User: The target is the S1 motif domain of the exosome complex exonuclease dis3 from Schizosaccharomyces pombe.

Target sequence: GQALKGGVAEEDAYVIKVFKNGFVVFIARFGLEGIVYTKSLSSVLEPNVEYVEDEYKLNIEIRDQPKPQTVQIQMFQQVRVRVTTVRDEHSGKQKVQITLV

Starting antibody Fv, with VH and VL each numbered sequentially: VH: EVQLVQSGAEVKKPGESLKISCKGSGYSFTHHLMGWVRQMPGKGLEWMGMILPQPGFSYYSEKFKVQVTISADKSISTAYLQWSSLKASDTAMYYCARLAFKKSLAVDYWGQGTLVTVSS VL: DIVMTQTPLSLSVTPGQPASISCRSSQSLDLEYGDLRLHWYLQKPGQSPQLLIYEASKRFSGVPDRFSGSGSGTDFTLKISRVEAEDVGVYYCMQGTTVGRTFGQGTKVEIK

This is the structural model for those sequences.
């Protein structure tokens, strides 16, 4: 749409669902939803993920560096995301891709 | 206990303005979207749009996006639906509807409805 | 944007008998993370709508277990195993994807 001219935008978003391998964000300006998988948070080793279901929370240990880094994701947390339009190779249709900034 | 209490019934003439309200209680107002649904006499339910009270973005169905304004005052947990110039075709029951993120944006609670009658 | 088509539009049921209502969407309602954005509501005569089933098959709190929902993709069904007098009213399906939110036309259920 017009809000995604150039196919890329950085936006404020809120965590609205948390599950074992990822979380869903709601992008406030556009009213769009998208999933962020925990695997997308690292490029070398799969992160260690602790899912605290009763608290709607993920504790994510990213092990790409010698000293592990942690990210906590919790229901209703505000995060910054990059929203891009990409073409799905299998269907050829455009889809929205969301990554943490 | 979650409650959505709407303002009372309205009888208006074409061309008049109107703002109806929906006050939510018993939950965190800013953690839910609030929607508005129209039901014309004898007809089904129509989605009008919704608001995320913090930071205050509204999202409209195409049919309604230039016809109404949806707003909220989070300090008093109240959402609003307003018209600048009513038409006879706006005669309907209007419901506020709380959307729950934890239920995949199902509407889990509804207001009691506000009947708006617009006639000459 | 997504059209929701309910069948039948009207249903007259003998008390104690089952009822089945179909809802079809013009586009798939499956999301890649498994949620189904299809919900069912009942509007009893003179009342506001109330939630019955969310995510196609999950009963809302306080909804009797005679109500069940099923389906995926574009085809969804609400079943009432034994219709009771308190079940009369109009049943609506609703989809709530990022494309928008739409209700079906409604299915009026009456007791014979």
């Amino acid at each position: 749409g017009q809000a995604l001219k150039g196919g890329v935008a950085e936006e404020d978003a809120y965590v609205i669902k948390v599950f074992k391998n990822g979380f869903v964000v709601f992008i406030a300006r556009f009213g769009l939803e998208g999933i962020v998988y925990t695997k997308s948070l690292s490029s070398v080793l799969e992160p260690n993920v602790e899912y605290v279901e009763d608290e709607y929370k993920l504790n994510i240990e990213i092990r790409d560096q010698p000293k592990p880094q942690t990210v906590q994701i919790q229901m209703f947390q505000q995060v910054r995301v990059r929203v891009t339009t990409v073409r799905d190779e299998h269907s050829g249709k455009q889809k929205v891709q969301i990554t943490l900034v | 206990e979650v409650q959505l209490v709407q303002s009372g019934a309205e009888v208006k003439k074409p061309g008049e303005s109107l703002k109806i309200s929906c006050k939510g209680s018993g939950y965190s107002f800013t953690h839910h979207l609030m929607g508005w649904v129209r039901q014309m006499p004898g007809k089904g339910l129509e989605w009008m749009g919704m608001i995320l009270p913090q930071p205050g973005f509204s999202y409209y169905s195409e049919k309604f996006k230039v016809q109404v304004t949806i707003s909220a005052d989070k300090s008093i947990s109240t959402a609003y639906l307003q018209w600048s110039s009513l038409k006879a075709s706006d005669t309907a029951m209007y419901y506020c509807a709380r959307l729950a993120f934890k239920k995949s944006l199902a509407v889990d609670y509804w207001g009691q409805g506000t009947l708006v009658t617009v006639s000459s | 944007d997504i059209v929701m088509t309910q069948t039948p539009l009207s249903l007259s049921v003998t008390p104690g008998q089952p009822a089945s209502i179909s809802c079809r969407s013009s586009q798939s309602l499956d999301l890649e993370y498994g949620d189904l954005r299809l919900h069912w509501y009942l509007q009893k005569p003179g009342q506001s709508p109330q939630l019955l089933i969310y995510e196609a098959s999950k009963r809302f709190s306080g909804v009797p277990d005679r109500f069940s929902g099923s389906g995926s993709g574009t085809d969804f069904t609400l079943k009432i195993s034994r219709v009771e007098a308190e079940d009369v009213g109009v049943y609506y399906c609703m989809q709530g994807t990022t494309v928008g939110r739409t209700f079906g036309q409604g299915t009026k259920v009456e007791i014979k």

Model: Every structure and binding effect here is computed, and none is measured.

User: What happens with VH L33W, P55L and K102W together?

Model: Predicted binding is greatly reduced. In the starting baseline, VH L33 rests on target F26, VH P55 on target Y14, and VH K102 on target Y56 and M75. The variant cannot be placed reliably. Crowding is plausible, but no single swap can be blamed.

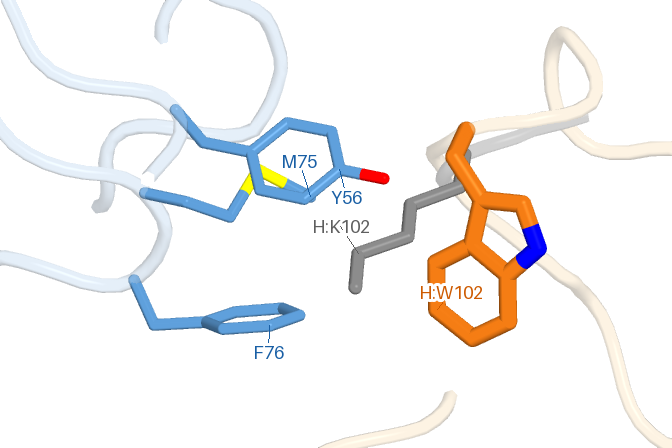
VH K102W overlaid on the earlier pose, with the old side chain gray, the new one orange, and target Y56, M75 and F76 blue. These views use one predicted model apiece and draw its polar contacts as dashes; some don't hold up in repeat predictions, and the text doesn't count them.

User: What about VH S104Q with VL Y33Q and T98Q?

Model: The modelled interface improves, and this becomes the baseline. VL Q98 gives up threonine's contact with target L32 but hydrogen-bonds to the backbone of target E33. That may offset losses at VL 33, which keeps target F19 but leaves V24, I35 and a hydrogen bond to E33. VH 104 only grazes target K17 either way.

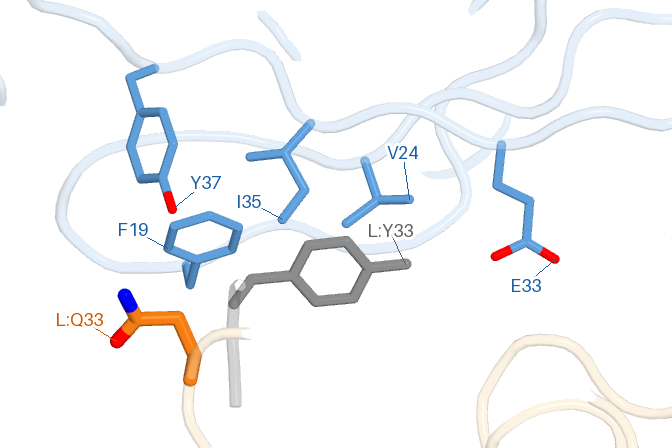
VL Y33Q beside target F19, V24, E33, I35 and Y37.

User: And VH F57K and K102L with VL Q98L?

Model: By the model, this is less likely to bind. VH 57 nearly lets go of target A28 and R29, and VH 102 loses target F76. VL L98 adds contact with target F26 and L32, but its hydrocarbon side chain cannot keep the hydrogen bond. The baseline stays.

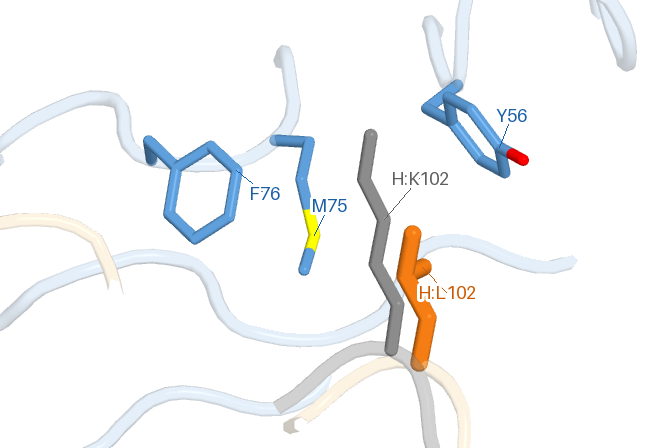
VH K102L near target Y56, M75 and F76.

User: How do VH F101V and VL E32T fare?

Model: The modelled interface deteriorates sharply. In the baseline, VH F101 lies against target I16 and F26, while VL E32 touches target I35 and hydrogen-bonds to target Y37. The shorter replacements may fail to reach, though there is no dependable pose to check.

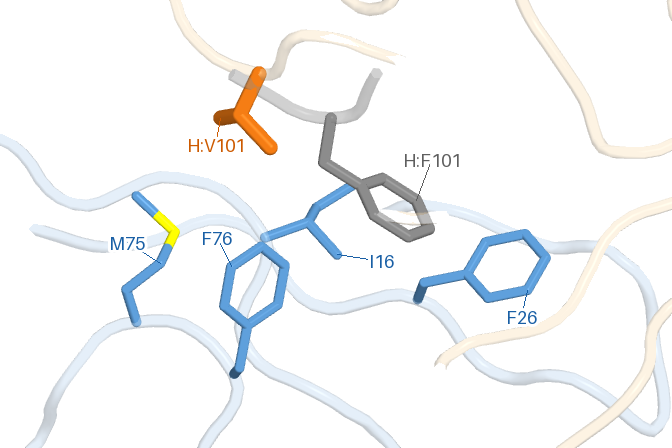
VH F101V with target I16, F26, M75 and F76.

User: What does VH L33W do alongside VL R37S and Q98D?

Model: The design is far less likely to bind, by the model, and its placement is uncertain. Serine cannot keep VL R37's salt bridge to target E33, and aspartate at VL 98 would put negative charge near that same acid. Tryptophan might also crowd target F26.

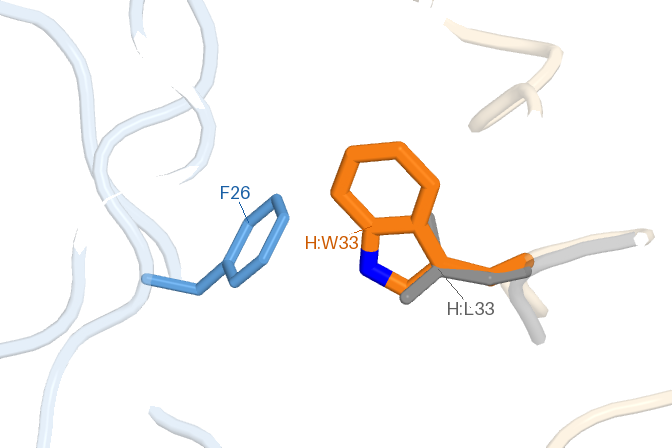
VH L33W overlaid on the earlier pose beside target F26.

User: What comes of VH L52Y with K102V?

Model: Predicted binding is improved, and both swaps join the baseline. VH Y52 keeps target Y14 and F26 while leaving A28, and VH Q54 now meets target Y14 too. VH V102 withdraws from target Y56 and F76 and only brushes M75. A ring at VH 52 may suit its aromatic neighbours, but this trial does not separate the swaps.

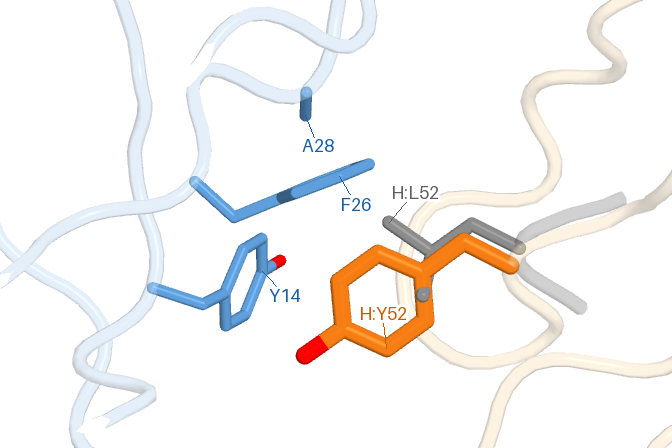
VH L52Y with target Y14, F26 and A28.

User: How about VH H31R and K103L with VL E32D?

Model: Predicted binding falls steeply. VH 31 still touches target F76, and VH 103 has no stable contact either way. VL D32 keeps target I35 but loses the hydrogen bond to target Y37, perhaps because aspartate is shorter. VH Q54 also leaves target Y14.

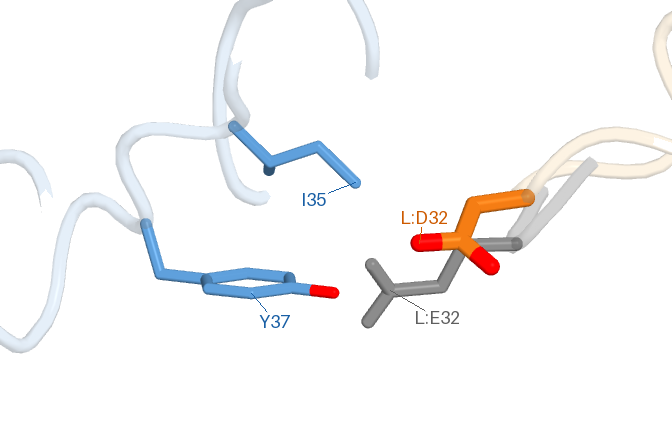
VL E32D beside target I35 and Y37.

User: And VH Y52L with F101L?

Model: The model makes this much less likely to bind and gives no trustworthy pose. Both baseline rings touch target F26, with VH Y52 also on target Y14 and VH F101 on target I16. Leucine is still hydrophobic, so size or flatness may matter here.

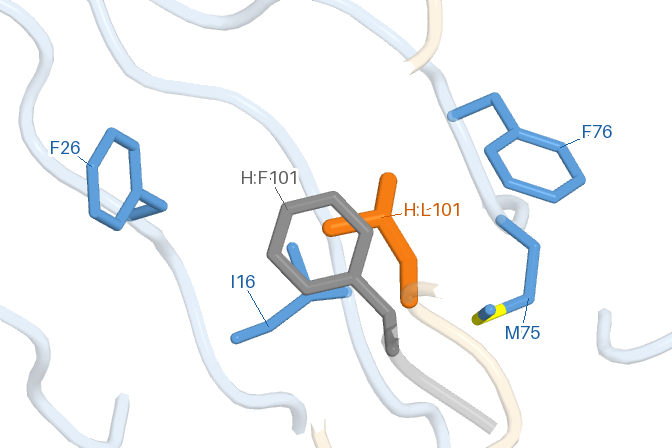
VH F101L near target I16, F26, M75 and F76.

User: What follows from VH P55D, F57Y and Y59K?

Model: The modelled interface deteriorates badly, leaving no reliable placement. The original residues together cover target Y14, F26 and the stretch from A28 to G31. Burying new charges against this largely nonpolar surface is probably costly.

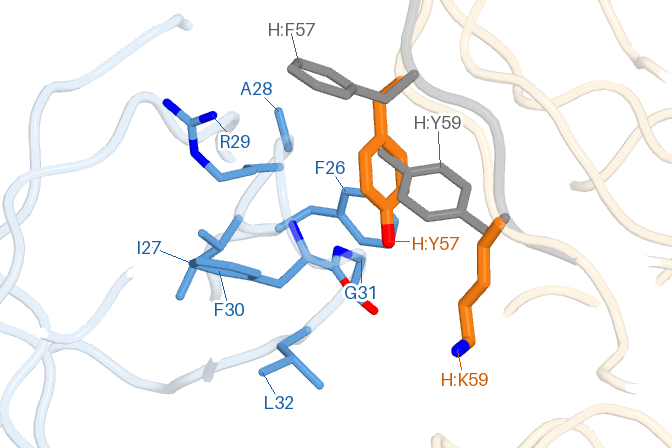
VH Y59K and F57Y overlaid on the earlier pose along target F26 to L32.

User: What does VH Y59F do alone?

Model: Predicted binding is greatly reduced. Removing the hydroxyl removes the hydrogen bond to the backbone of target A28. The ring keeps target F26 and G31 but loses A28 and F30, suggesting that the bond also seats it against the loop.

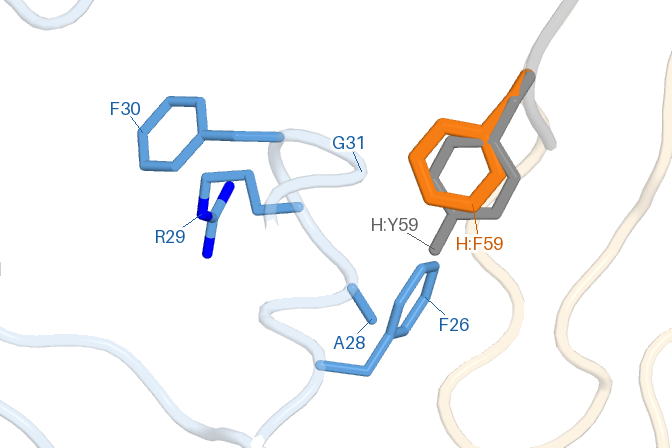
VH Y59F with target F26 and A28 to G31.

User: What about VH H31F and F57L with VL Q98F?

Model: Binding becomes far less likely, by the model. The swaps alter VH 31, which touches target F76, and VH 57, which covers target A28 and R29, and remove the VL amide that bonds to target E33's backbone. Without a credible pose, their shares of the loss are unclear.

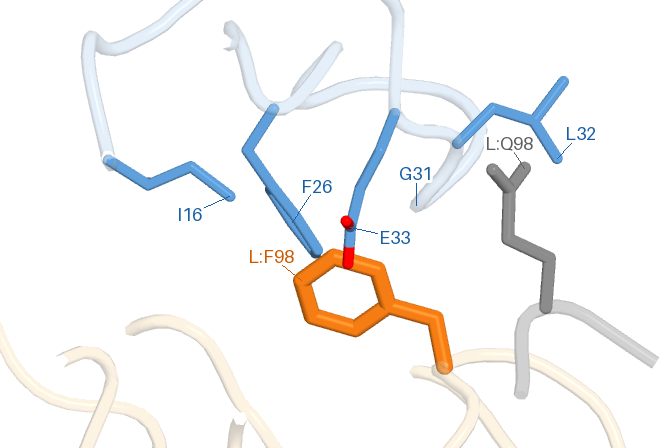
VL Q98F overlaid on the earlier pose near target F26, L32 and E33.

User: And VL Q33W alone?

Model: The modelled interface improves, and the swap enters the baseline. Going into this trial, glutamine touches target F19 and hydrogen-bonds to target Y37. Tryptophan gives up that bond but spreads across target F19, V24, E33, G34 and I35. Covering this mostly hydrophobic strand surface probably outweighs the lost bond.

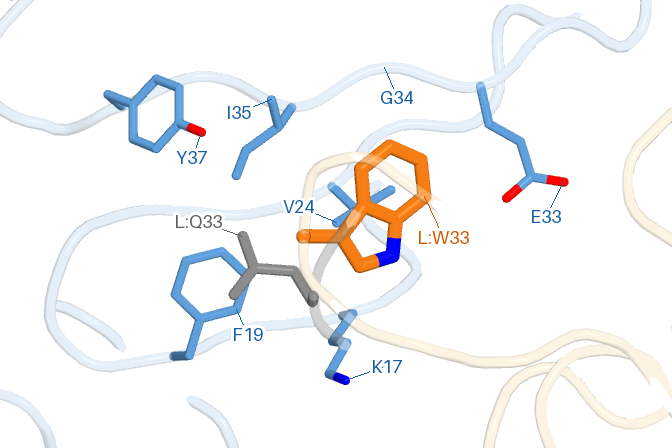
VL Q33W with target F19, V24, E33 to I35, and Y37.

User: How does VH P55L fare by itself?

Model: Predicted binding drops sharply. Proline touches target Y14 and A28, whereas leucine keeps only Y14. VH Y52 picks up target A28, but VH Q54 loses target Y14. Proline's compact, rigid ring may hold this binder loop in shape.

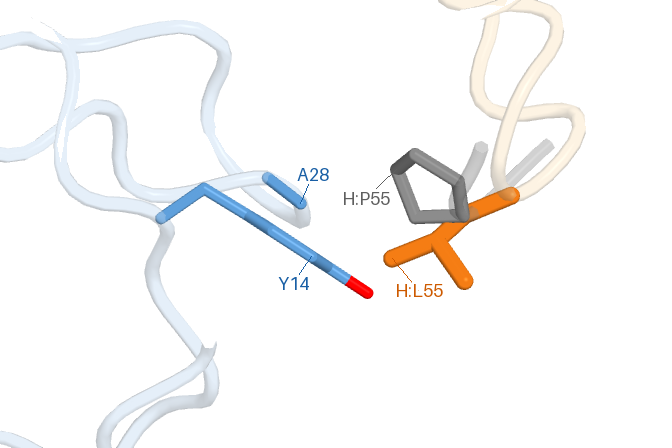
VH P55L beside target Y14 and A28.

User: What happens with VH F101Y?

Model: It is much less likely to bind, by the model. The ring keeps target I16 but trades target F26 for F76, and VH Q54 loses target Y14. The added hydroxyl may fit poorly in this nonpolar site and displace the ring.

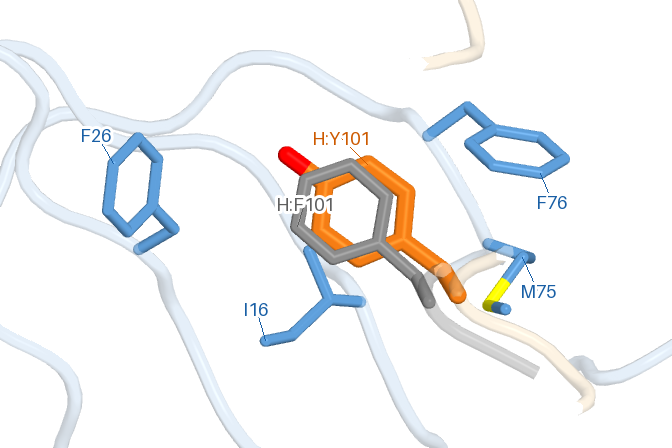
VH F101Y among target I16, F26, M75 and F76.

User: And VH P55W and F101I with VL R37N?

Model: The modelled interface deteriorates severely. VH W55 adds target D12 and Q78, and VH Q104 gains hydrogen bonds to target K17 and E33. However, VH 101 and Y59 both leave target F26, VH H31 leaves target F76, and VL 37 loses its salt bridge. The new contacts apparently cannot replace these.

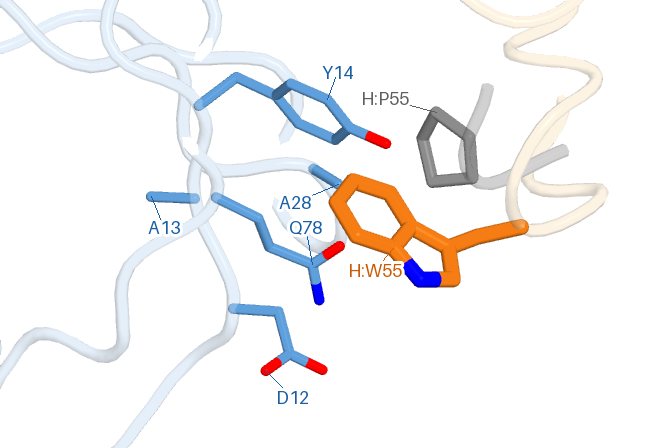
VH P55W with target D12, Y14, A28 and Q78.

User: What does VH Y59R do?

Model: Predicted binding is strongly reduced. Arginine keeps target F30 and G31 but loses F26 and A28, including the backbone hydrogen bond. VL E32's bond to target Y37 also disappears. A flexible hydrogen-bond donor seems a poor substitute for a hydroxyl held on a ring.

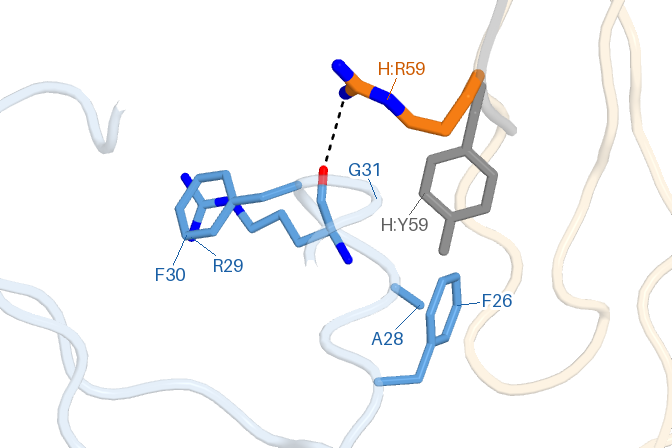
VH Y59R near target F26 and A28 to G31.

User: How about VH Y52L with F57K?

Model: By the model, this pair is far less likely to bind. VH L52 still touches target Y14 and F26, but VH K57 only skims target A28 and R29, possibly repelled by the arginine. Nearby, VH Q54 and P55 lose target Y14, and VH Y59 loses its packing against target A28. Either swap could contribute.

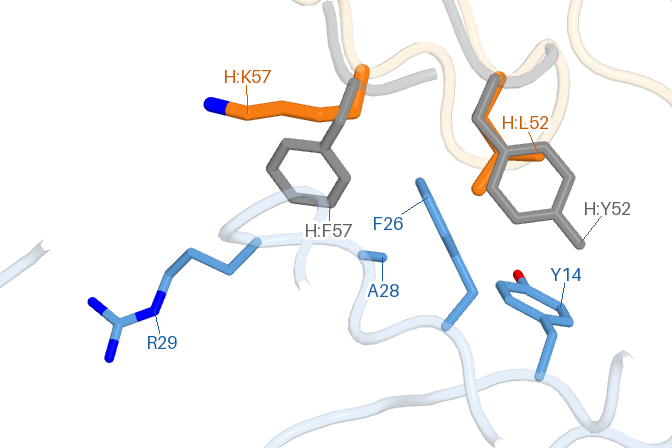
VH Y52L and F57K with target Y14, F26, A28 and R29.

User: Which design ranks highest overall?

Model: The baseline carrying VH L52Y, K102V and S104Q with VL Y33W and T98Q, relative to the start. Its predicted binding is greatly improved, and its interface is modelled with confidence.

Its sequence: VH: EVQLVQSGAEVKKPGESLKISCKGSGYSFTHHLMGWVRQMPGKGLEWMGMIYPQPGFSYYSEKFKVQVTISADKSISTAYLQWSSLKASDTAMYYCARLAFVKQLAVDYWGQGTLVTVSS VL: DIVMTQTPLSLSVTPGQPASISCRSSQSLDLEWGDLRLHWYLQKPGQSPQLLIYEASKRFSGVPDRFSGSGSGTDFTLKISRVEAEDVGVYYCMQGTQVGRTFGQGTKVEIK

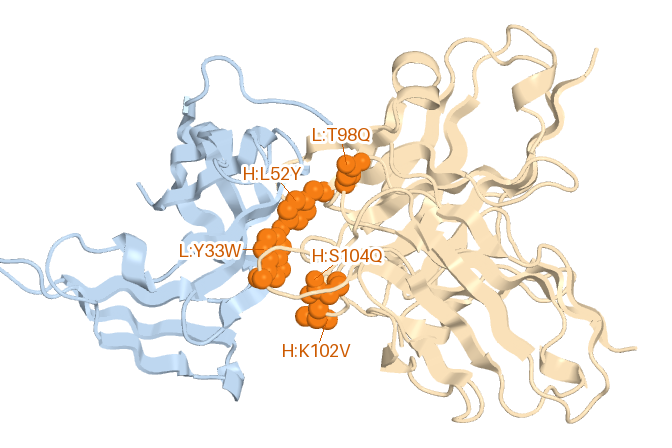
The whole final complex, target pale blue and binder pale orange, with side chains that differ from the start as orange spheres.

User: What does this target want from a binder?

Model: The predictions favor close packing around target Y14, I16 and F26, with phenylalanine at VH 101, proline at VH 55 and tyrosine at VH 59, whose hydroxyl bonds to the target backbone. They also favor tryptophan at VL 33 over the patch around target F19.

Support is less direct, coming from combined swaps, for leucine at VH 33, rings at VH 52 and 57, VL R37 paired with target E33, and VL E32 reaching target Y37. The predictions argue against new charges at VH 55, 57 and 59, and against even small chemical changes at key rings, such as removing the hydroxyl at VH 59 or adding one at VH 101.